A lone phenylalanine sits on a loop at one end of this binding site, on a LAGLIDADG homing endonuclease domain-containing protein from Micrococcales. From that loop, the site runs along an arginine-rich strand to a short helix.

Target sequence: MLLDPQVPAISYLLGLLQTDGSHHGSLDGKGKVSIELAVRDLAVLQALQPHVPCYSSLRLRTRETNFSSASSTATLAFFNQSVRRELSTLGLPPGRKARTTAPVDQSLVSSRDYLRGLLDGDGSVGITARGYPFVSFITASEAMARHVESEIERVTGARRRCGRNTRDAVFNVMVANEPAAMLAAYCWSEQDISIPRKRASASQVAGWRPPPGRRFGAPRKLWTDAEDAVLHSGSVESVARLLNRTERSVAMRRWRAARALPTVDTGPSPETDYDQMT

Starting sequence of the 73-residue minibinder: MEELYERLEREIRQLLRDRGLDADVDVNMERSSSGRLEVEVDIEVRDPVDADVLAEVAEEIERFIEEVMRARA

A model of the two together, with the target as the first chain:
């Protein structure tokens, strides 16, 4: 087998191909696998090119059409029939439909590098204008949405379950605040092949700290050692009454304490007030 | 249209030579059904080149195409 999916660069490539890639042409004939990115992101394609186990081309295209400003893209492409057949068996067949894309068998890949490829491709990472850190992933595939949710739970402990939105028929899997910081730190490091601008945003998210004593939108009370001492003394309802806090505040504090997160109540999670375009 | 094509190709090849880049260049110019001129430049670089240099080349080509299109508008 020419592709070794266990190699970190290949695991990442598979994730990126399943999100931003295309596979055209019959496996019995001429065909092409390609990834096209804005030219600002071409460095990741250059980093991937030596890992492709066949001839590959890297092309720049500058176009001006439809009265828009001229713009440029970069495309990494490869054509080898054996590699294309291997990709098909790994979950990238020709003519793949977005709704039916399934995650690569996790026993075959580095799950961390594969997840980074998915997030670089169809994900977004950053801090909203209101100061909320986030990581999100948009997909038409339910199987892929469930996979990313499972990975978020495995890495951060945060349980997410989203439904297919009715307007666009896609899933938007998102975490915010401490889980977003944890996920960003897990997926992106300086030594990994990744899209540099997303790695920079991920570093910013990974370093995010909740403001001391501050609650977005409304004032909040910091948790004290005395309050923490009784946090598990009864039901969420009874502890909330005892401490003069909301049941949500108590439940969230128990969740954070179980995961050894900061004592500051971070308030509401970012919903969809970010301006992600990827 | 032949003069614009030749001018674009010549200028782009000169830009690449000035930077010491070995690349294939393909310039395509077509008129849409509305009569608007549409331009596409494809570059395939044969040797490893710093991504920052390639991005600068792309930006220079963008500006040059925009100048050509503005002059013809």
């Amino acid at each position: 087998m020419l592709l070794d999916p266990q190699v970190p660069a290949i695991s990442y490539l598979l994730g990126l191909l399943q999100t931003d890639g295309s596979h055209h042409g019959s496996l019995d004939g001429k065909g092409k696998v390609s990834i096209e990115l804005a030219v600002r992101d071409l460095a990741v394609l250059q980093a991937l090119q030596p890992h492709v186990p066949c001839y590959s081309s890297l092309r720049l295209r500058t176009r001006e059409t439809n009265f828009s400003s001229a713009s440029s893209t970069a495309t990494l492409a490869f054509f080898n029939q054996s590699v294309r057949r291997e990709l098909s068996t790994l979950g990238l067949p020709p003519g793949r439909k977005a709704r039916t894309t399934a995650p690569v068998d996790q026993s075959l890949v580095s799950s961390r590098d594969y997840l980074r490829g998915l997030l670089d491709g169809d994900g977004s990472v950053g801090i909203t204008a209101r100061g909320y850190p986030f990581v999100s992933f948009i997909t038409a595939s339910e199987a892929m949405a469930r996979h990313v949710e499972s990975e978020i739970e495995r890495v951060t402990g945060a349980r997410r379950r989203c439904g297919r939105n009715t307007r666009d028929a896609v899933f938007n899997v998102m975490v915010a605040n401490e889980p977003a910081a944890m996920l960003a730190a897990y997926c992106w490091s300086e030594q990994d092949i990744s899209i540099p601008r997303k790695r920079a945003s991920a570093s910013q998210v990974a370093g995010w700290r909740p403001p001391p004593g501050r609650r977005f939108g409304a004032p909040r009370k910091l948790w004290t050692d005395a309050e923490d001492a009784v946090l598990h003394s009864g039901s969420v309802e009874s502890v909330a009454r005892l401490l003069n806090r909301t049941e949500r505040s108590v439940a969230m504090r128990r969740w954070r304490a179980a995961r050894a997160l900061p004592t500051v109540d971070t308030g509401p999670s970012p919903e969809t007030d970010y301006d992600q375009m990827t | 249209m032949e003069e614009l094509y030749e001018r674009l190709e010549r200028e782009i090849r000169q830009l690449l030579r000035d930077r010491g880049l070995d690349a294939d260049v393909d310039v395509n110019m077509e008129r849409s059904s509305s009569g608007r001129l549409e331009v596409e430049v494809d570059i395939e670089v044969r040797d490893p080149v710093d991504a920052d240099v390639l991005a600068e080349v792309a930006e220079e080509i963008e500006r040059f195409i925009e100048e050509v299109m503005r002059a013809r508008a």

All structures and binding changes here are computed, not measured in the lab. Replacements are always in the binder, and each design is compared with the parent sequence, the best one so far.

## Positions 45, 50 and 51

Binder Val45 and Asp50 graze target Leu58 and Gln46 respectively, while Ala51 rests on target Leu42 and Ala43 and hydrogen-bonds to Gln46 through its backbone. Does Val45Ile + Asp50Tyr + Ala51Asn improve predicted binding?

No, it is a large regression, and no reliable complex emerges. Polar asparagine may suit that nonpolar patch poorly, though any of the three could be responsible.

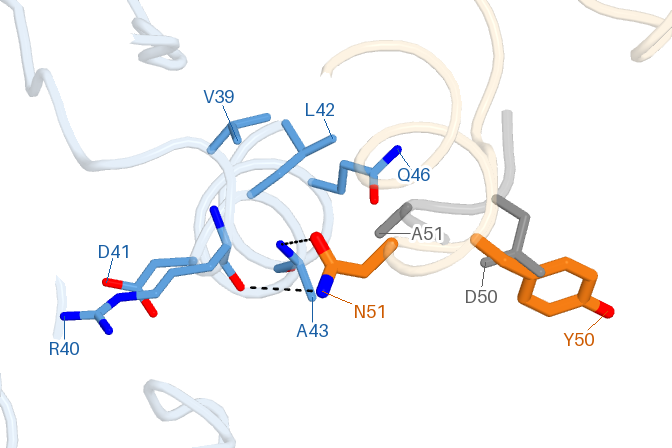
Ala51Asn and Asp50Tyr near target Leu42, Ala43 and Gln46, with old side chains gray, new ones orange and target residues blue. Each close-up shows one of several predicted models, with close polar atoms joined by dashes; a bond that most other predictions lack is treated as absent in the text.

## Positions 49, 54 and 65

The backbone of binder Val49 bonds to target Gln46, Leu54 lies against target Leu42 and Leu60, and Ile65 meets target Thr62 and Glu64. Does Val49Arg + Leu54Met + Ile65Val compromise modelled binding?

Yes, severely. With the binder's placement now uncertain, we can only suspect disturbed hydrophobic packing.

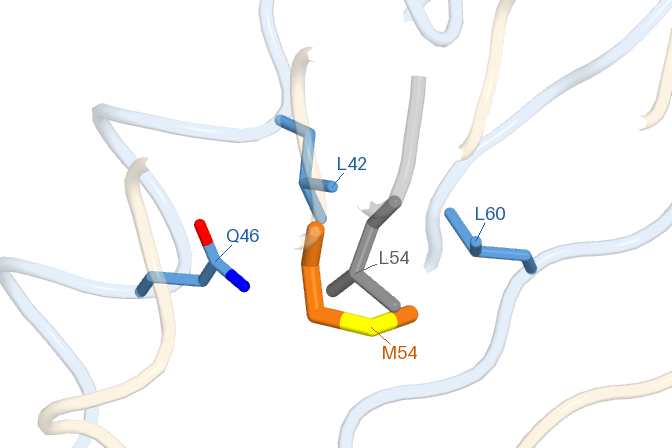
Leu54Met with target Leu42, Gln46 and Leu60.

## Positions 43 and 51

Binder Ile43 pairs backbones with target Leu60, and Ala51 sits against the target helix. Could Ile43Val + Ala51Met give a tighter predicted hold?

No, a far looser one, without a credible docked arrangement. Methionine may be too long for alanine's place, but its effect cannot be separated from valine's.

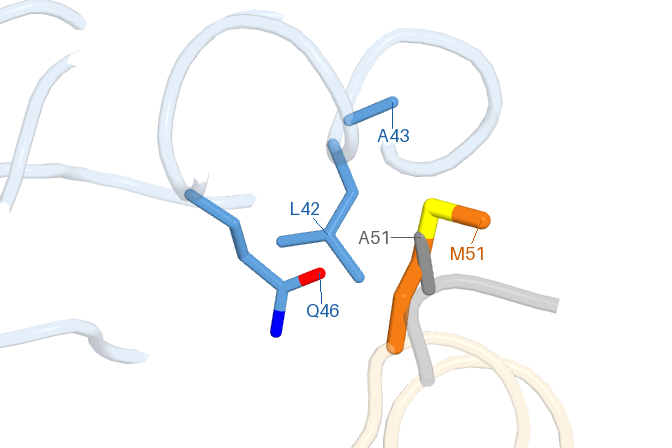
Ala51Met beside target Leu42, Ala43 and Gln46.

## Position 62

Binder Glu62 touches target Thr62, Ala70 and Ser71, and hydrogen-bonds to target Ser72, including its backbone. Would Glu62Met make a stronger or a weaker candidate?

Much weaker, the prediction suggests, with no dependable binding geometry. Methionine has similar reach but no carboxylate, so the lost hydrogen bonds are the likely cause.

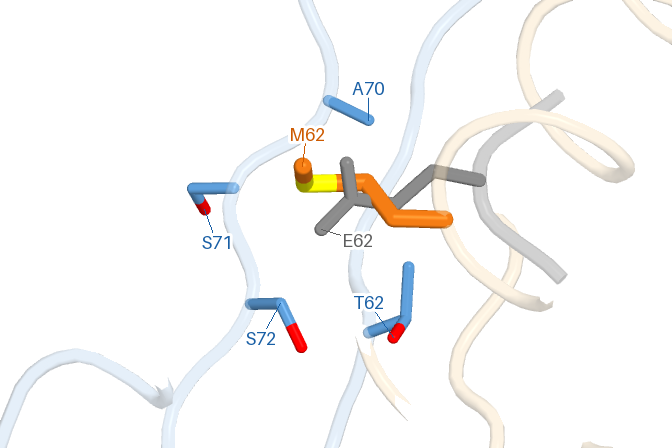
Glu62Met among target Thr62, Ala70, Ser71 and Ser72.

## Position 61

Binder Ile61 leans on target Thr62 from a helix. If Ile61Thr were adopted, would it be worth keeping?

Yes, predicted binding improves, and this becomes the parent sequence. Threonine keeps the contact, while binder Glu44 gains one with target Ser57 and binder Val57 with target Leu60. Perhaps the smaller side chain lets the helix settle more comfortably.

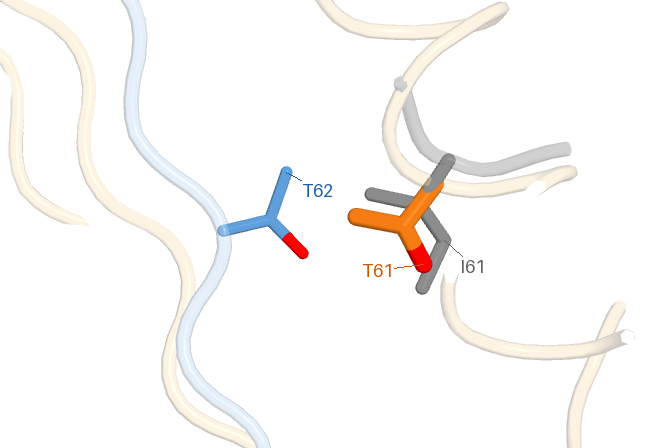
Ile61Thr next to target Thr62.

## Positions 58 and 69

Binder Ala58 only brushes target Val39, Leu60, Thr62 and Ser72, while Met69 lies against target Glu64. How would you describe the impact of Ala58Leu + Met69Lys?

Strongly negative in the model, which finds no convincing complex. Lysine might seem a natural partner for glutamate, but it may pack less well, or leucine may overfill the space around alanine.

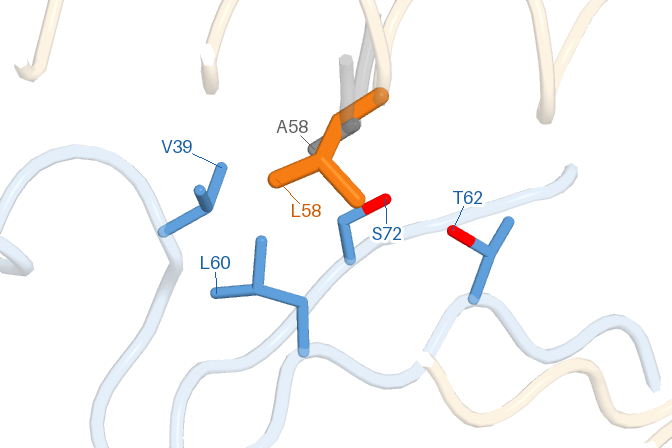
Ala58Leu amid target Val39, Leu60, Thr62 and Ser72.

## Position 36

Binder Arg36 rests against target Asn66 and Phe67. Does Arg36Glu represent an improvement?

No, predicted binding is about the same, and the parent sequence stays. Glutamate touches and hydrogen-bonds to Asn66 but leaves Phe67. A positive charge appears unnecessary here.

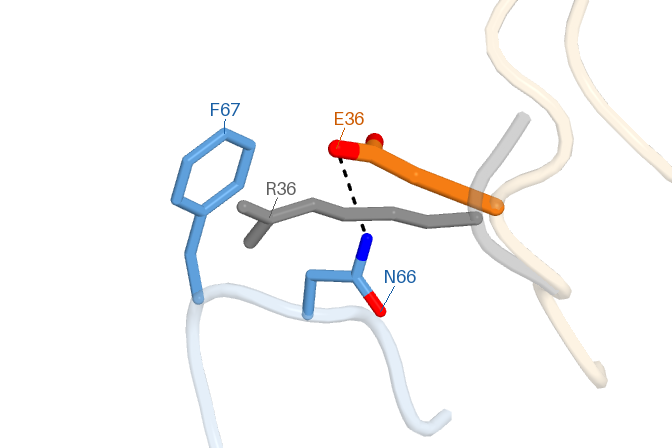
Arg36Glu by target Asn66 and Phe67.

## Positions 61 and 65

Binder Thr61 and Ile65 both touch target Thr62, and Ile65 also reaches target Glu64. Does Thr61Gly + Ile65Leu compromise expected binding?

Yes, badly, and the docking becomes unreliable. Glycine removes a side chain and tends to destabilize helices, although leucine's different branching could also matter.

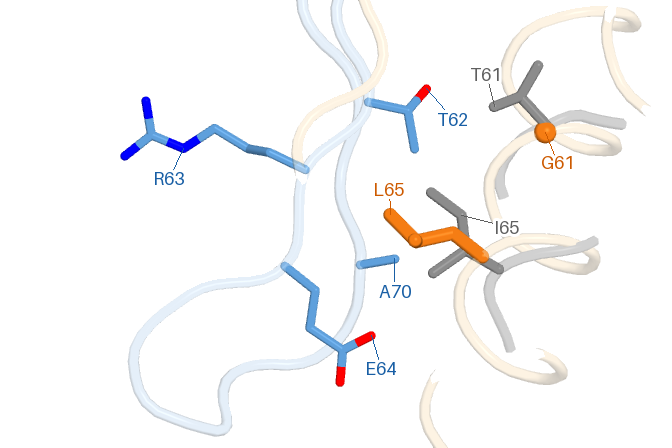
Thr61Gly and Ile65Leu opposite target Thr62, Arg63, Glu64 and Ala70.

## Positions 37 and 43

Binder Leu37 makes only glancing contact with target Glu64, and Ile43 pairs with target Leu60. Could Leu37Val + Ile43Leu tighten the hold?

Yes, a tighter hold is predicted, and both carry forward. Leu43 keeps its backbone bond, while Val37 now nestles against target Asn66 and pairs with its backbone. Binder Gly35 also bonds to Asn66, and Val45 to target Leu58. Pairing thus extends at both ends of the strand, probably outweighing two packing contacts lost elsewhere.

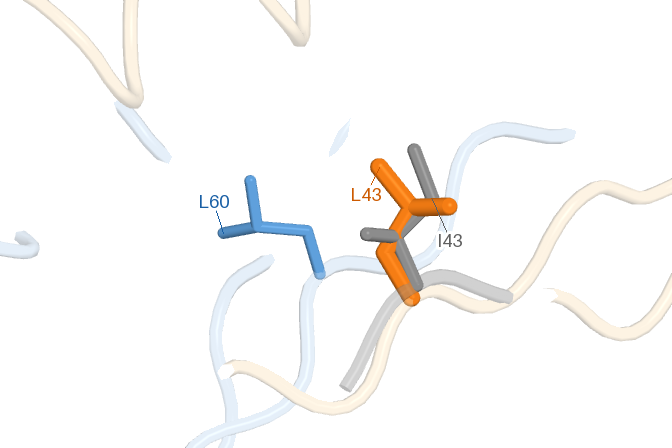
Ile43Leu alongside target Leu60.

## Positions 35 and 39

Binder Gly35 and Val39 use their backbones to bond to target Asn66 and Glu64 respectively. Would Gly35Ala + Val39Leu be a stronger or a weaker candidate?

Weaker, by the prediction. Both bonds survive, but binder Val37 no longer packs against Asn66. The added bulk may shift this end of the strand.

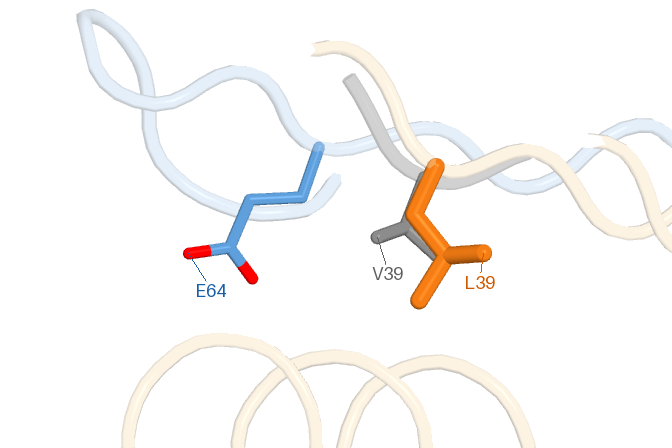
Val39Leu across from target Glu64.

## Positions 38 and 43

Binder Glu38 forms a salt bridge with target Arg63 and touches Thr65, while Leu43 pairs with target Leu60. Would Glu38Arg + Leu43Ala be worth keeping?

No, computed binding declines sharply. The backbone bond at 43 persists, but Arg38 puts a positive charge beside Arg63. Repulsion is a plausible cause, and alanine may also hollow out the binder's core.

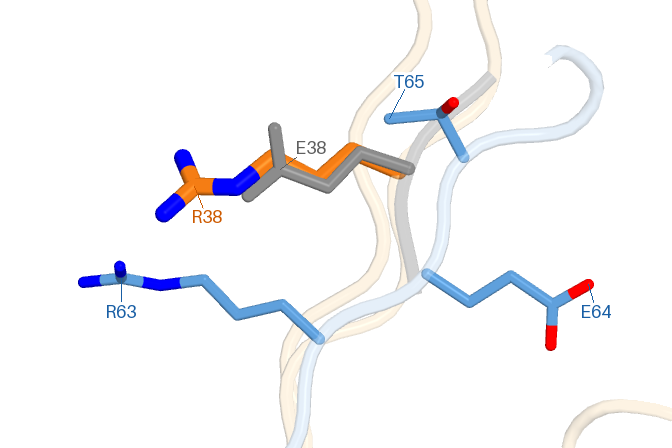
Glu38Arg facing target Arg63, Glu64 and Thr65.

## Positions 51 and 66

Binder Ala51 still contacts target Leu42, Ala43 and Gln46, while binder Glu66 lies near the like charge of target Glu64. What impact would Ala51Pro + Glu66Ser have?

Positive, the model suggests, and both join the parent sequence. Proline gives up the backbone bond to Gln46 but keeps the nonpolar contacts, and its ring can suit the start of a helix. Ser66 trades likely repulsion for a hydrogen bond to Glu64. Either could supply the gain.

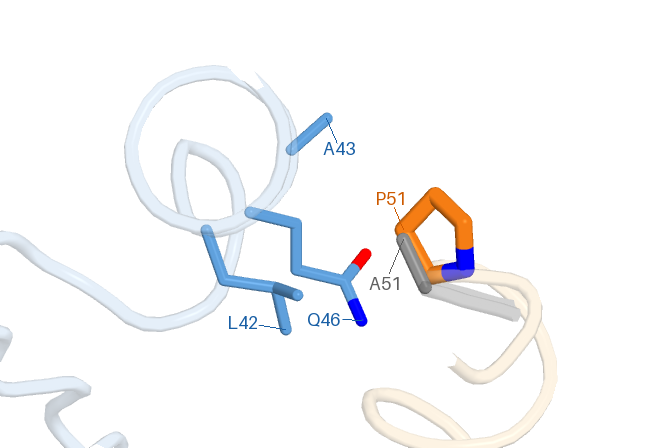
Ala51Pro against target Leu42, Ala43 and Gln46.

## Positions 41 and 58

Binder Val41 pairs backbones with target Thr62, and Ala58 touches target Val39. Does Val41Arg + Ala58Ile improve predicted binding?

No, it regresses greatly, leaving no trustworthy complex. Arginine may bury a charge where the binder's strand and helix meet, and isoleucine may crowd position 58.

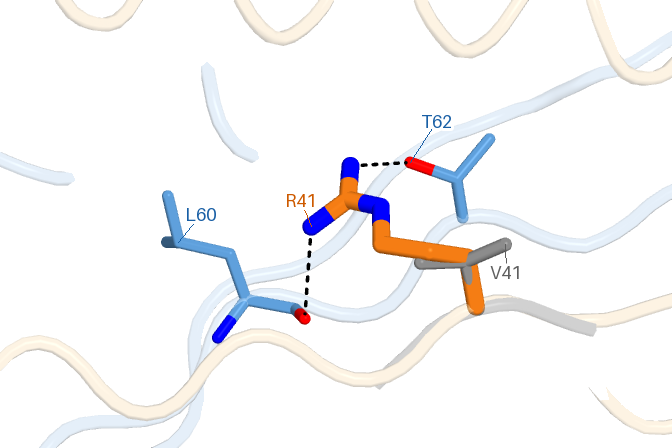
Val41Arg near target Leu60 and Thr62.

## Positions 38 and 58

Binder Glu38 bridges to target Arg63 and touches Thr65, with Ala58 still against target Val39. Does Glu38Val + Ala58His compromise modelled binding?

Yes, heavily. His58 keeps the Val39 contact and adds a hydrogen bond to target Ser72, but Val38 touches Arg63 without a salt bridge. Binder Asp42 and Glu44 also lose their bridges to target Arg59. The lost charge pairs probably outweigh the new bond.

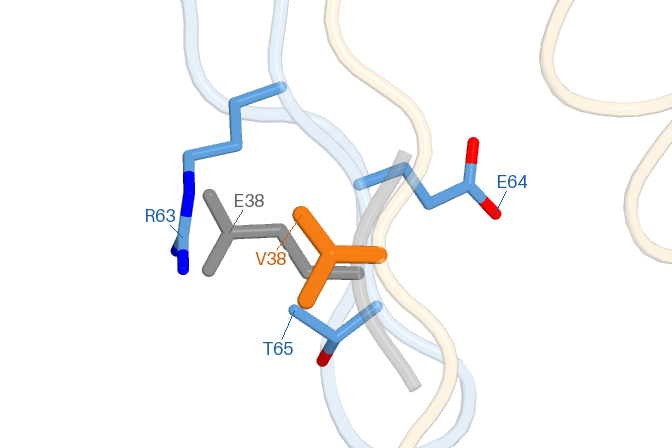
Glu38Val beside target Arg63, Glu64 and Thr65.

## Positions 36, 42 and 55

Binder Arg36 touches target Thr65 and Phe67 but sits close to positively charged Arg63. Binder Asp42 bridges to target Arg59 and Arg61, and Ala55 skims target Val39 and Leu42. Could Arg36Leu + Asp42Glu + Ala55Ile tighten the hold?

Yes, it is predicted to, and all three enter the parent sequence. Leu36 keeps both contacts without the charge, Glu42 lies along Arg59 and bridges only to it, and Ile55 packs against Val39. Better packing and less repulsion may both help, though removing arginine alone made little difference in an earlier parent.

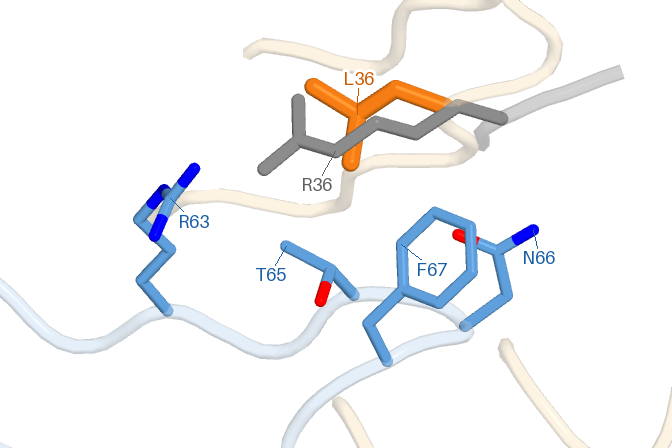
Arg36Leu with target Arg63, Thr65, Asn66 and Phe67.

## Positions 38 and 65

Binder Glu38 engages target Arg63 and Thr65, and Ile65 rests on target Thr62. Would Glu38Asp + Ile65Val be a stronger or a weaker candidate?

Neither: it is predicted to be about equivalent, so the parent sequence stands. Aspartate preserves the salt bridge, and valine touches target Thr62 and Glu64. Binder Gly35 and Leu36 lose their contacts with the target loop at little apparent cost, perhaps because the central pairing holds.

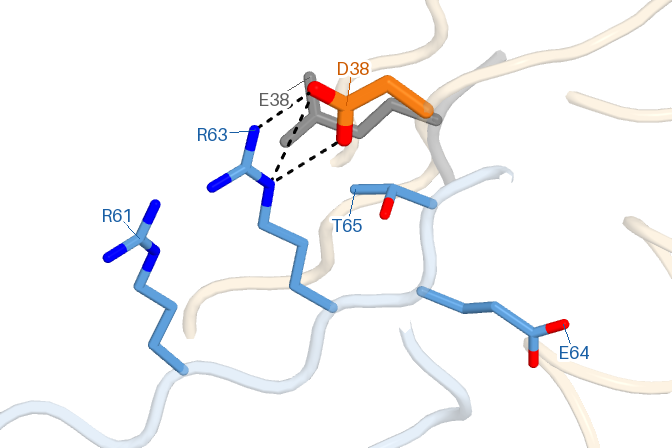
Glu38Asp near target Arg61, Arg63, Glu64 and Thr65.

## What the predictions favor

The best design carries Arg36Leu + Leu37Val + Asp42Glu + Ile43Leu + Ala51Pro + Ala55Ile + Ile61Thr + Glu66Ser. Its interface is confidently modelled, and its predicted binding far exceeds that of the start.

Final sequence: MEELYERLEREIRQLLRDRGLDADVDVNMERSSSGLVEVEVELEVRDPVDPDVLIEVAEETERFISEVMRARA

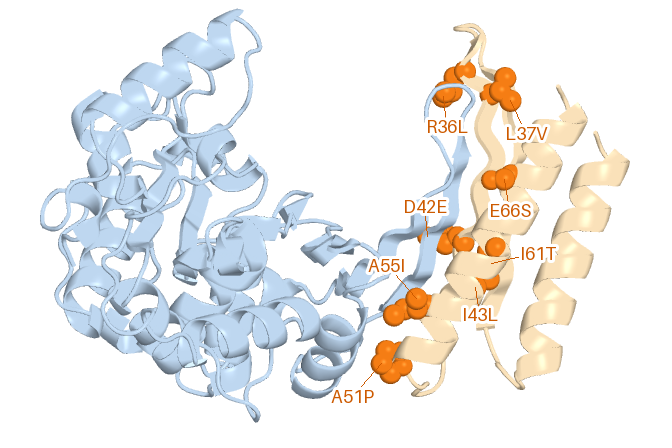
The final complex, with the target pale blue, the binder pale orange and side chains that differ from the start as orange spheres.

The predictions favor a binder strand whose nonpolar residues 37, 39, 41, 43 and 45 pair backbones with target Asn66, Glu64, Thr62, Leu60 and Leu58. Between them, acids at 38, 40, 42 and 44 meet target Arg63, Arg61 and Arg59. Position 36 is more forgiving.

On the binder's helix, the clearest single-replacement evidence favors threonine at 61 against target Thr62, and glutamate at 62 for hydrogen bonds to target Ser72. Pro51, Leu54 and Ile55 cover the target's nonpolar patch of Val39, Leu42, Ala43 and Leu60, while neutral Ser66 suits target Glu64.

The cautions mostly come from combined replacements and are less certain. The predictions favor keeping binder position 58 small and 51 compact and nonpolar, and avoiding loss of the acid at 38, a charge at 41, or glycine at 61.